# Side-chain replacements in an antibody Fv against a Bacillus DUF5776 domain

The starting design was an antibody Fv modelled against a DUF5776 domain-containing protein from an unclassified Bacillus.

Target sequence: MPGSWINPQNNTSAKTPSTFLIRVKATELWYYNNSDWNAREGTAKKGDVFTVVDTLTVNGSKMYELKSGAYITANPKYVEIV

Starting design: VH: EVKLVESGGGLVAPGGSLKLSCAASGFTVSNFLMSWVRQTPEKRLEWVAYIQQSRGSTYYPDTVKGRFTISRDNAKNTLYLQMSSLKSEDTAIYYCIRSTLSSSYWGQGTTLTVSS VL: DVLMTQTPLSLPVSLGDQASISCRSSQTLLYENYNIDLEWYLQKPGQSPKLLIYRVSNRASGVPDRFSGSGSGTDFTLKISRVEAEDLGVYYCFQSFYDPNTFGGGTKLEIK

Computed backbone of the complex, before any changes:
Amino acid sequence: MPGSWINPQNNTSAKTPSTFLIRVKATELWYYNNSDWNAREGTAKKGDVFTVVDTLTVNGSKMYELKSGAYITANPKYVEIV
Amino acid sequence: EVKLVESGGGLVAPGGSLKLSCAASGFTVSNFLMSWVRQTPEKRLEWVAYIQQSRGSTYYPDTVKGRFTISRDNAKNTLYLQMSSLKSEDTAIYYCIRSTLSSSYWGQGTTLTVSS
Amino acid sequence: DVLMTQTPLSLPVSLGDQASISCRSSQTLLYENYNIDLEWYLQKPGQSPKLLIYRVSNRASGVPDRFSGSGSGTDFTLKISRVEAEDLGVYYCFQSFYDPNTFGGGTKLEIK
């Protein structure tokens, strides 16, 4: 191998997953139609699984942006990464 | 009131290009998952592109990848679909879609005909 | 790509009948721990498709309670408890968990 070969695993200096799954832990949990804690659209239920595509900070609290086009709290009290 | 109005469809020869527009009102396009879905003359529905909210990441199926480009102009609140190297199988009604978890708004559609 | 297979292709009914439409995915979906975005749409004649059911079993706003969705794994069902004239059209299932997003081939609900 040439000395300039780059291992793809060594080339990832900051590993933030572009997508991952979460599951709702709470019996019911608000989801939102934009990145605004006042923009409630409806409720998710315990066991619901969503694909997260980004993590935002909204007024000092983390919010997950979902592939489905909604937003939900990132608080691990209410959701868990699976 | 959420409103989506597609335009720019027409008759195009094979190998040609065309750009579709979707004028949106009642919401900000960059806050929502936006998509193009087409309906063939046989009434099949095919998802042909979507653009993610915050990062604006785009996704395409292999059937259109490299030929179609979804984009948005946030200042004009408009979604686009640039199409090139058009084929007869691209003949369809093209719908602009805004999606959330529990809702899906579809425009009226604009028709592309690719005739050889 | 995940293939979504709908049956039947055509479903003739009388008004007031119960109707049942099947959608099967080519990849297994983990029902208990990993729900997918499985949706049902109705396209009435001359109209754009409209969302009926999201995440398997949740009715979209304004959808009558005679519509219900169920299923798990690879097997999903839309039921209409009492078919009305405004229910006629083509029904599509749709998954958006796997890329690319894919639709079923459609089921036409029509009068006998």

Numbering is sequential along each chain. Heavy CDR-H2 lay against target V53, D54 and E65, while CDR-H3 reached target Y31, N33, E41 and F50. Light CDR-L2 met target V49 and F50, and CDR-L3 engaged target K67. All structures and binding effects described here came from computation, not experiment. Each mutant was compared with the baseline, the best design up to that point.

## Light S96F

Light S96, in CDR-L3, made a backbone hydrogen bond to target K67. With phenylalanine, computed binding went up, and this became the baseline. The ring added contact with target S68, probably filling space that serine left open. The pose also shifted, bringing heavy Q53 into hydrogen bonds with target G69 and Y71.

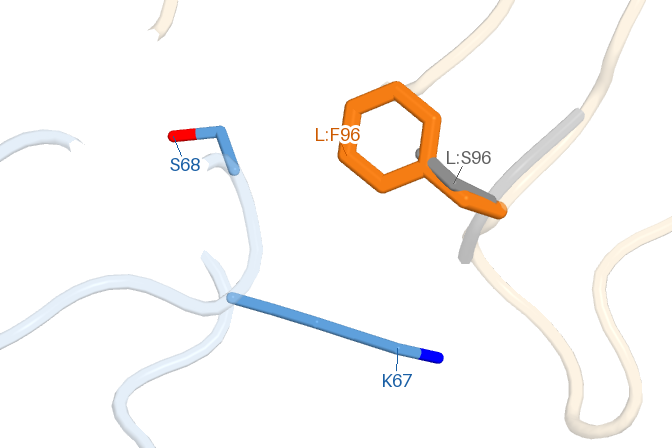
Light S96F beside target K67 and S68, with the old binder superposed on the new pose (old side chain gray, new orange, target blue). Dashes in these pictures mark polar contacts in a single prediction; the text counts only contacts that most of the models share.

## Heavy Q53N/light D99E

Heavy Q53 touched target E65 and bonded to G69 and Y71; light D99 formed a salt bridge with target K67. The mutant ranked about level and was not kept. Both replacements preserved these interactions, suggesting some tolerance of side-chain length.

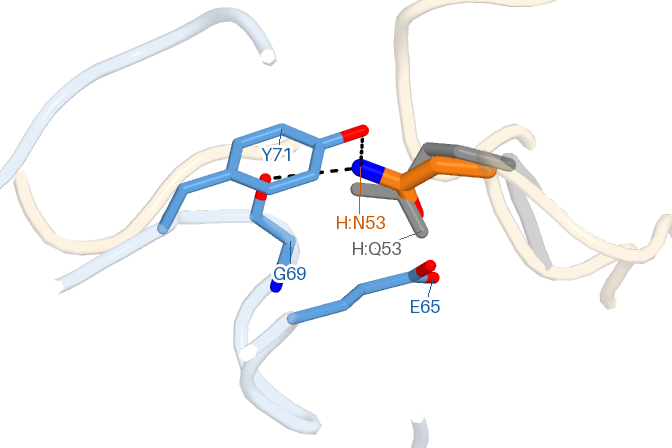
Heavy Q53N with target E65, G69 and Y71.

## Heavy Q53L/Y59I

Heavy Q53 supplied hydrogen bonds from CDR-H2, whereas heavy Y59 only grazed target K15. Predicted affinity fell. The pose moved and I59 made no lasting contact. L53 still touched target Y71 but could not hydrogen-bond through its side chain, a plausible cause of the decline.

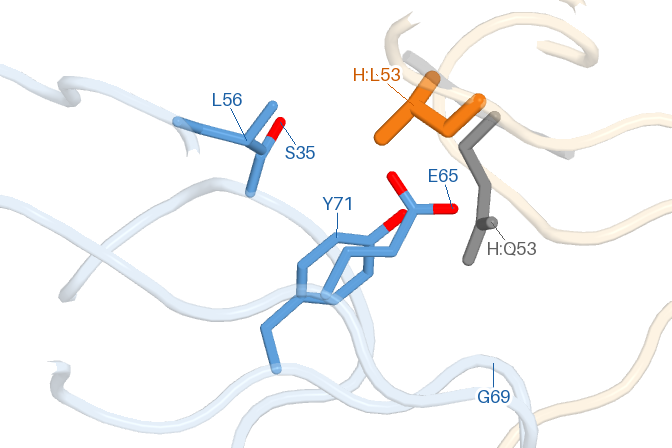
Heavy Q53L with target E65, G69 and Y71.

## Light F97A

Light F97, in CDR-L3, brushed target L21, T51 and K67. Alanine was predicted to weaken binding. The pose shifted, and light Y31 and I36 lost contact with target V82 and V49, respectively. The ring may therefore have supported the neighbouring CDR-L1 loop.

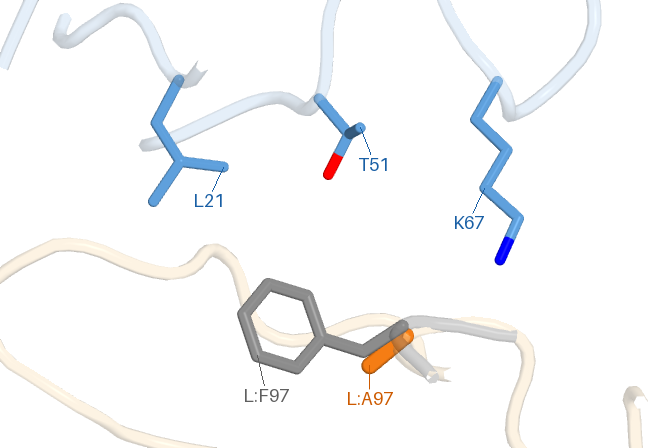
Light F97A with target L21, T51 and K67.

## Light I36L

Light I36, in CDR-L1, rested against target V49. Computed binding held steady, and the baseline stood. Leucine, similar in size and hydrophobicity, made the same contact.

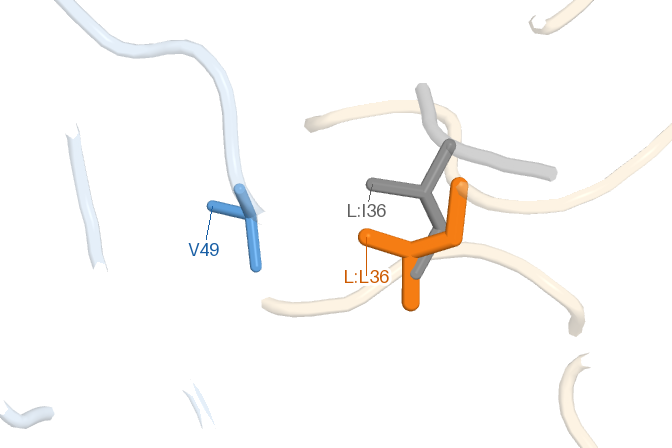
Light I36L with target V49.

## Heavy Q52F/light Y34R

Heavy Q52 touched target V53, and light Y34 touched target G47. The pair left predicted affinity essentially unchanged and was set aside. F52 extended to target E65 and K67, while R34 paired with target D48 and bonded to the K46 and G47 backbone. In the shifted pose, however, heavy Q53 lost several interactions, perhaps cancelling these gains.

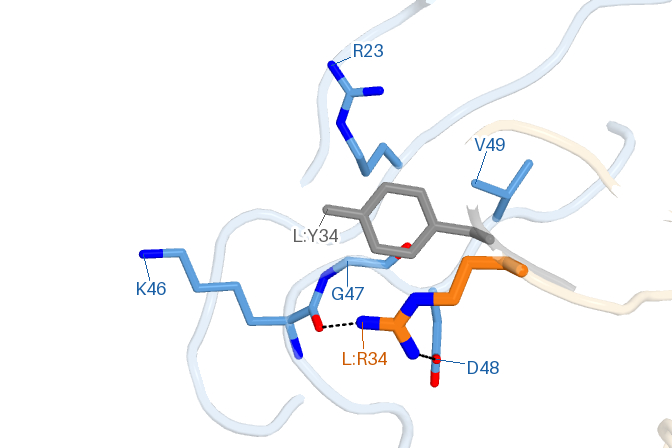
Light Y34R with target K46, G47 and D48.

## Light F96W/D99E

Light F96 contacted target S68 and the pair both bonded to K67, F96 through its backbone and D99 through a salt bridge. This mutant ranked far worse. Both bonds to K67 disappeared, as did a bridge between light R55 and target D48. Since D99E had been tolerated in another pairing, an oversized tryptophan was the likelier cause.

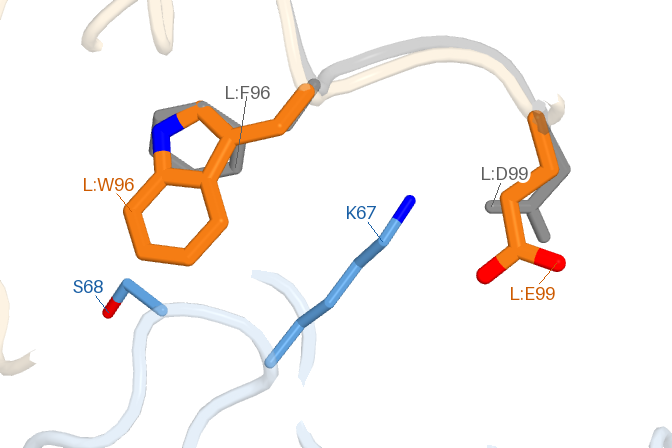
Light F96W/D99E with target K67 and S68, the old binder superposed on the new pose.

## Heavy S99R/light Y31F

Heavy S99, in CDR-H3, skimmed target S68 and G69; light Y31 lay against target L21, V49 and V82. Computed binding went down. R99 gained no firm contact, F31 lost target V49, and heavy L101 parted from target S68. Arginine may have disturbed CDR-H3, although the two effects were not separated.

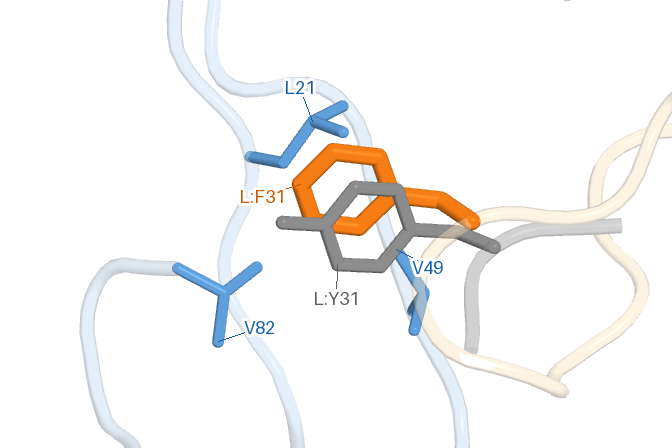
Light Y31F with target L21, V49 and V82.

## Heavy T100F/light Y31V

Heavy T100 touched target N33 and hydrogen-bonded to E41, while light Y31 covered the hydrophobic patch around target L21. Predicted affinity fell sharply. V31 retained only L21. F100 touched more of the target, but the pose shifted and both it and heavy S102 lacked the former bonds to E41. Bulk at this polar site probably outweighed the added contact.

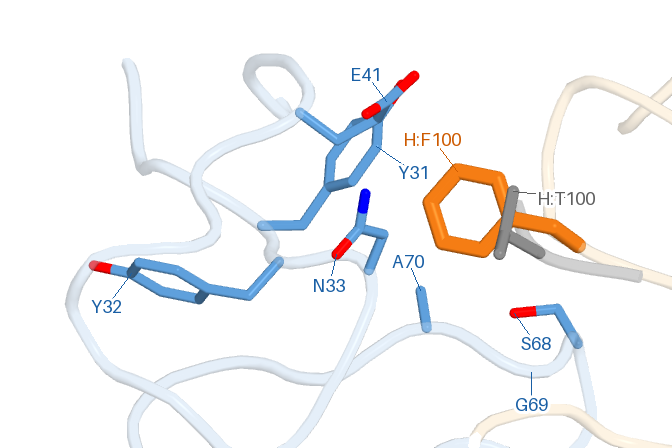
Heavy T100F with target Y31, N33, E41, G69 and A70.

## Heavy Q53N/light Y34S

Heavy Q53 bonded to target G69 and Y71, and light Y34 leaned on target G47. The mutant ranked better and became the baseline. N53 retained the Y71 bond, while S34 touched target V49 and hydrogen-bonded to its backbone. Q53N had been neutral alongside light D99E, so the small polar serine may have contributed more.

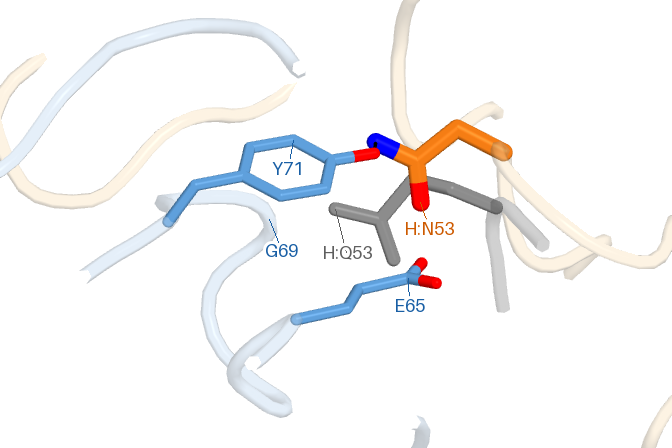
Heavy Q53N with target E65, G69 and Y71.

## Heavy N53Y/light F96A

Heavy N53 hydrogen-bonded to target Y71, and light F96 lay against target K67 and S68. Together, the replacements were predicted to weaken binding greatly. Y53 traded the Y71 bond for bonds to the target's L66 and A70 backbone, while A96 kept only its backbone bond to K67. Removing the previously helpful ring probably explained part of the loss.

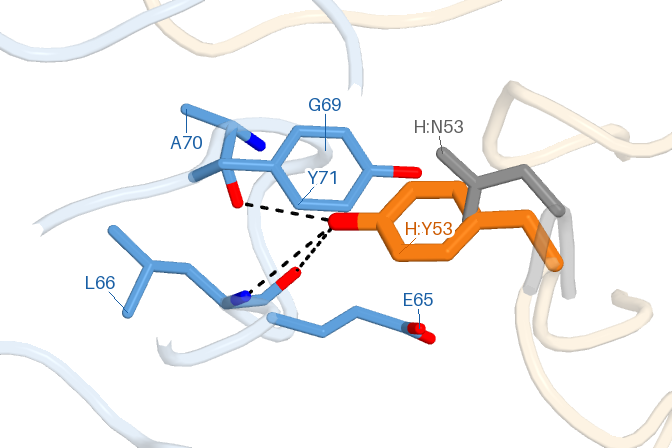
Heavy N53Y with target E65, L66, G69, A70 and Y71.

## Heavy S54T/light D99E

Heavy S54 bonded to target D54 and E65 and touched L56; light D99 paired with target K67. Computed binding scarcely moved, and neither replacement was retained. T54 kept only E65 as a partner, and E99 kept the salt bridge. These may have been the interactions that mattered.

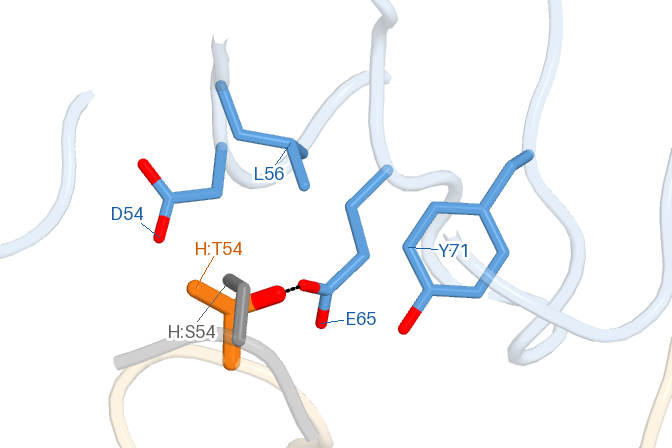
Heavy S54T with target D54, L56 and E65.

## Heavy L101I

Heavy L101, in CDR-H3, contacted target Y31, F50 and S68. Isoleucine ranked about the same, leaving the baseline in place. It exchanged S68 for A70 and added a backbone bond to E41. Either aliphatic side chain apparently suited the target's aromatic rings, since both contacts persisted.

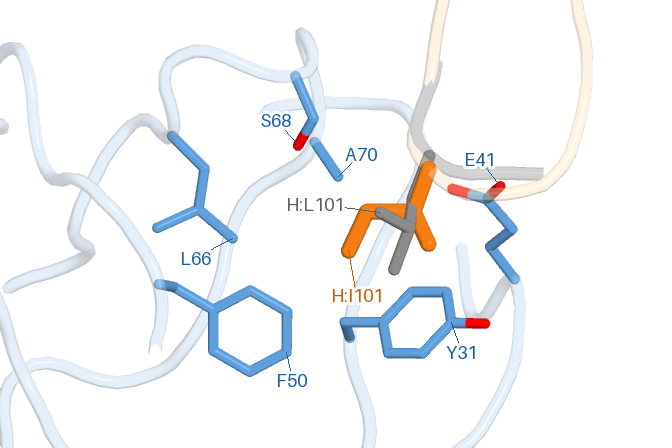
Heavy L101I with target Y31, E41, F50, S68 and A70.

## Heavy N31K/Q52R

Heavy N31, in CDR-H1, had only faint contact with target N33, N34 and Y71, while heavy Q52 touched target V53. Predicted affinity rose, and both replacements entered the baseline. K31 remained peripheral. R52 kept V53, formed a salt bridge with E65 and bonded to the L66 and K67 backbone. Its reach and charge made it the probable source of the gain.

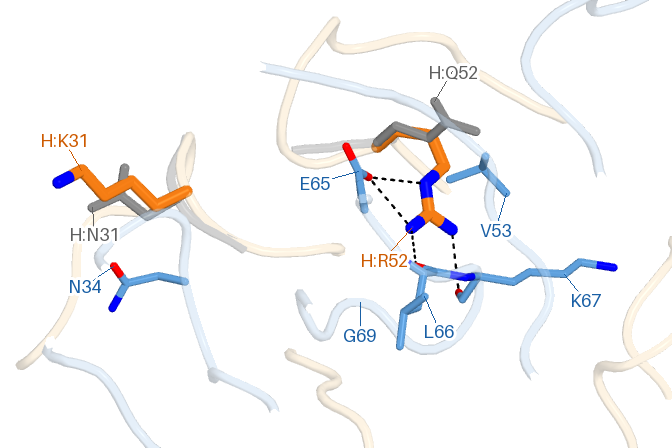
Heavy N31K/Q52R with target N34, V53, E65, L66 and K67.

## Light F97Y/N101D

Light F97 made a backbone bond to target K67, and light N101 had no persistent target contact. Computed binding was largely unaffected, so the baseline remained. Y97 preserved the ring and the bond, and D101 found no partner.

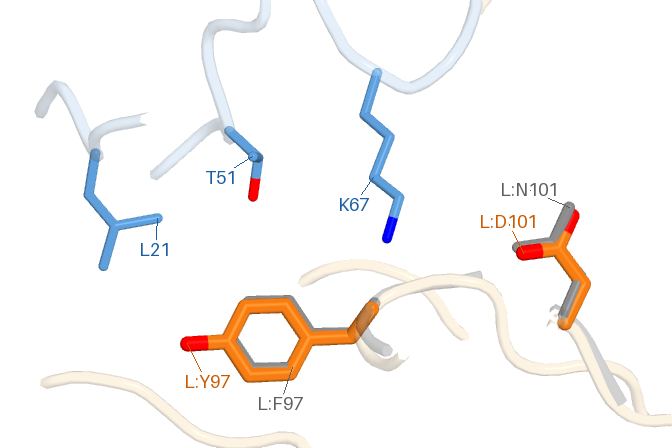
Light F97Y/N101D with target L21, T51 and K67.

## Light Y31R

Light Y31 lay across target L21, V49 and V82. Arginine ranked about equally and was not adopted. It touched only L21, implying that the other contacts were dispensable and that their loss might not explain the earlier declines with F31 and V31.

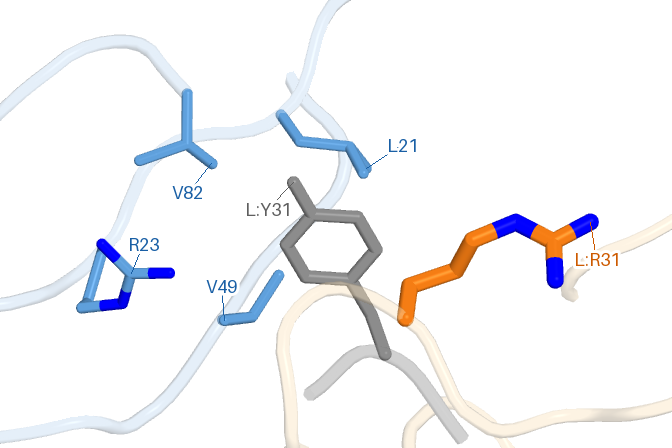
Light Y31R with target L21, R23, V49 and V82.

## Light I36P/F97Y

Light I36 touched target V49, and light F97 bonded through its backbone to target K67. Computed binding went up, making this the baseline. Y97 kept the bond, and P36 had no stable target contact. Light Y31 left its hydrophobic patch, while light L30 and E32 met target V49 and light S34 reached D48. With F97Y neutral in its earlier pairing, proline may have helped by reshaping CDR-L1.

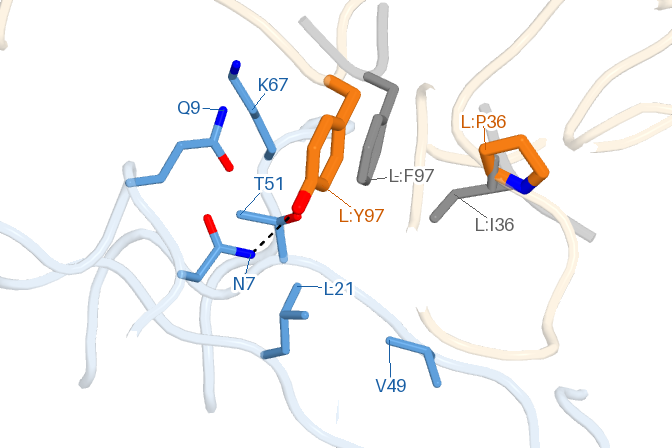
Light I36P/F97Y with target L21, V49, T51 and K67.

## Heavy L33T/T100Y

Heavy L33 rested on target G69, while heavy T100 touched target N33 and bonded to E41. Predicted affinity fell steeply. T33 nearly lost G69. Y100 retained an E41 bond and spread onto G69 and A70, but the pose shifted and heavy F32, R52 and N53 each lost contact with part of the target. As with phenylalanine, the ring may have been too large.

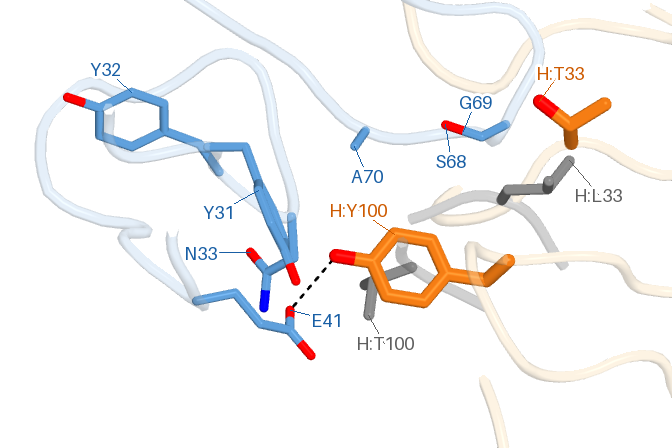
Heavy L33T/T100Y with target N33, E41, G69 and A70.

## The final design and the target's preferences

The best design carried heavy N31K/Q52R/Q53N and light Y34S/I36P/S96F/F97Y. It ranked far better than the start, with a confidently predicted interface.

Final design: VH: EVKLVESGGGLVAPGGSLKLSCAASGFTVSKFLMSWVRQTPEKRLEWVAYIRNSRGSTYYPDTVKGRFTISRDNAKNTLYLQMSSLKSEDTAIYYCIRSTLSSSYWGQGTTLTVSS VL: DVLMTQTPLSLPVSLGDQASISCRSSQTLLYENSNPDLEWYLQKPGQSPKLLIYRVSNRASGVPDRFSGSGSGTDFTLKISRVEAEDLGVYYCFQFYYDPNTFGGGTKLEIK

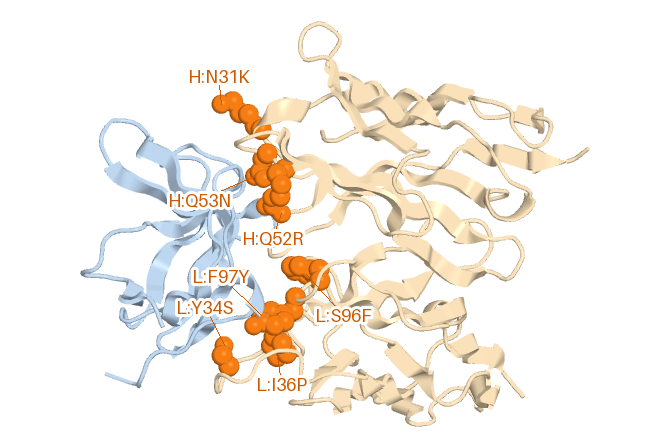
The final complex, with the target pale blue, the binder pale orange and side chains differing from the start as orange spheres.

On the heavy chain, the predictions favored a polar CDR-H2: arginine at 52 for target E65, an amide at 53 for Y71, a small hydroxyl residue at 54 for E65, and the unvaried R55 for D54. In CDR-H3, they favored compact T100 and S102 beside target E41, with leucine or isoleucine at 101 against Y31 and F50.

On the light chain, they favored phenylalanine at 96 against target K67 and S68, an aromatic residue at 97, and an acid at 99 for K67. S34 and P36 accompanied the best arrangement around target D48 and V49, where light R55 supplied a salt bridge.

The changes to avoid were alanine at light 97 and, on evidence from paired replacements only, aromatic rings at heavy 100, leucine or tyrosine at heavy 53, and tryptophan or alanine at light 96. Broader contact did not improve computed binding when it displaced existing polar interactions.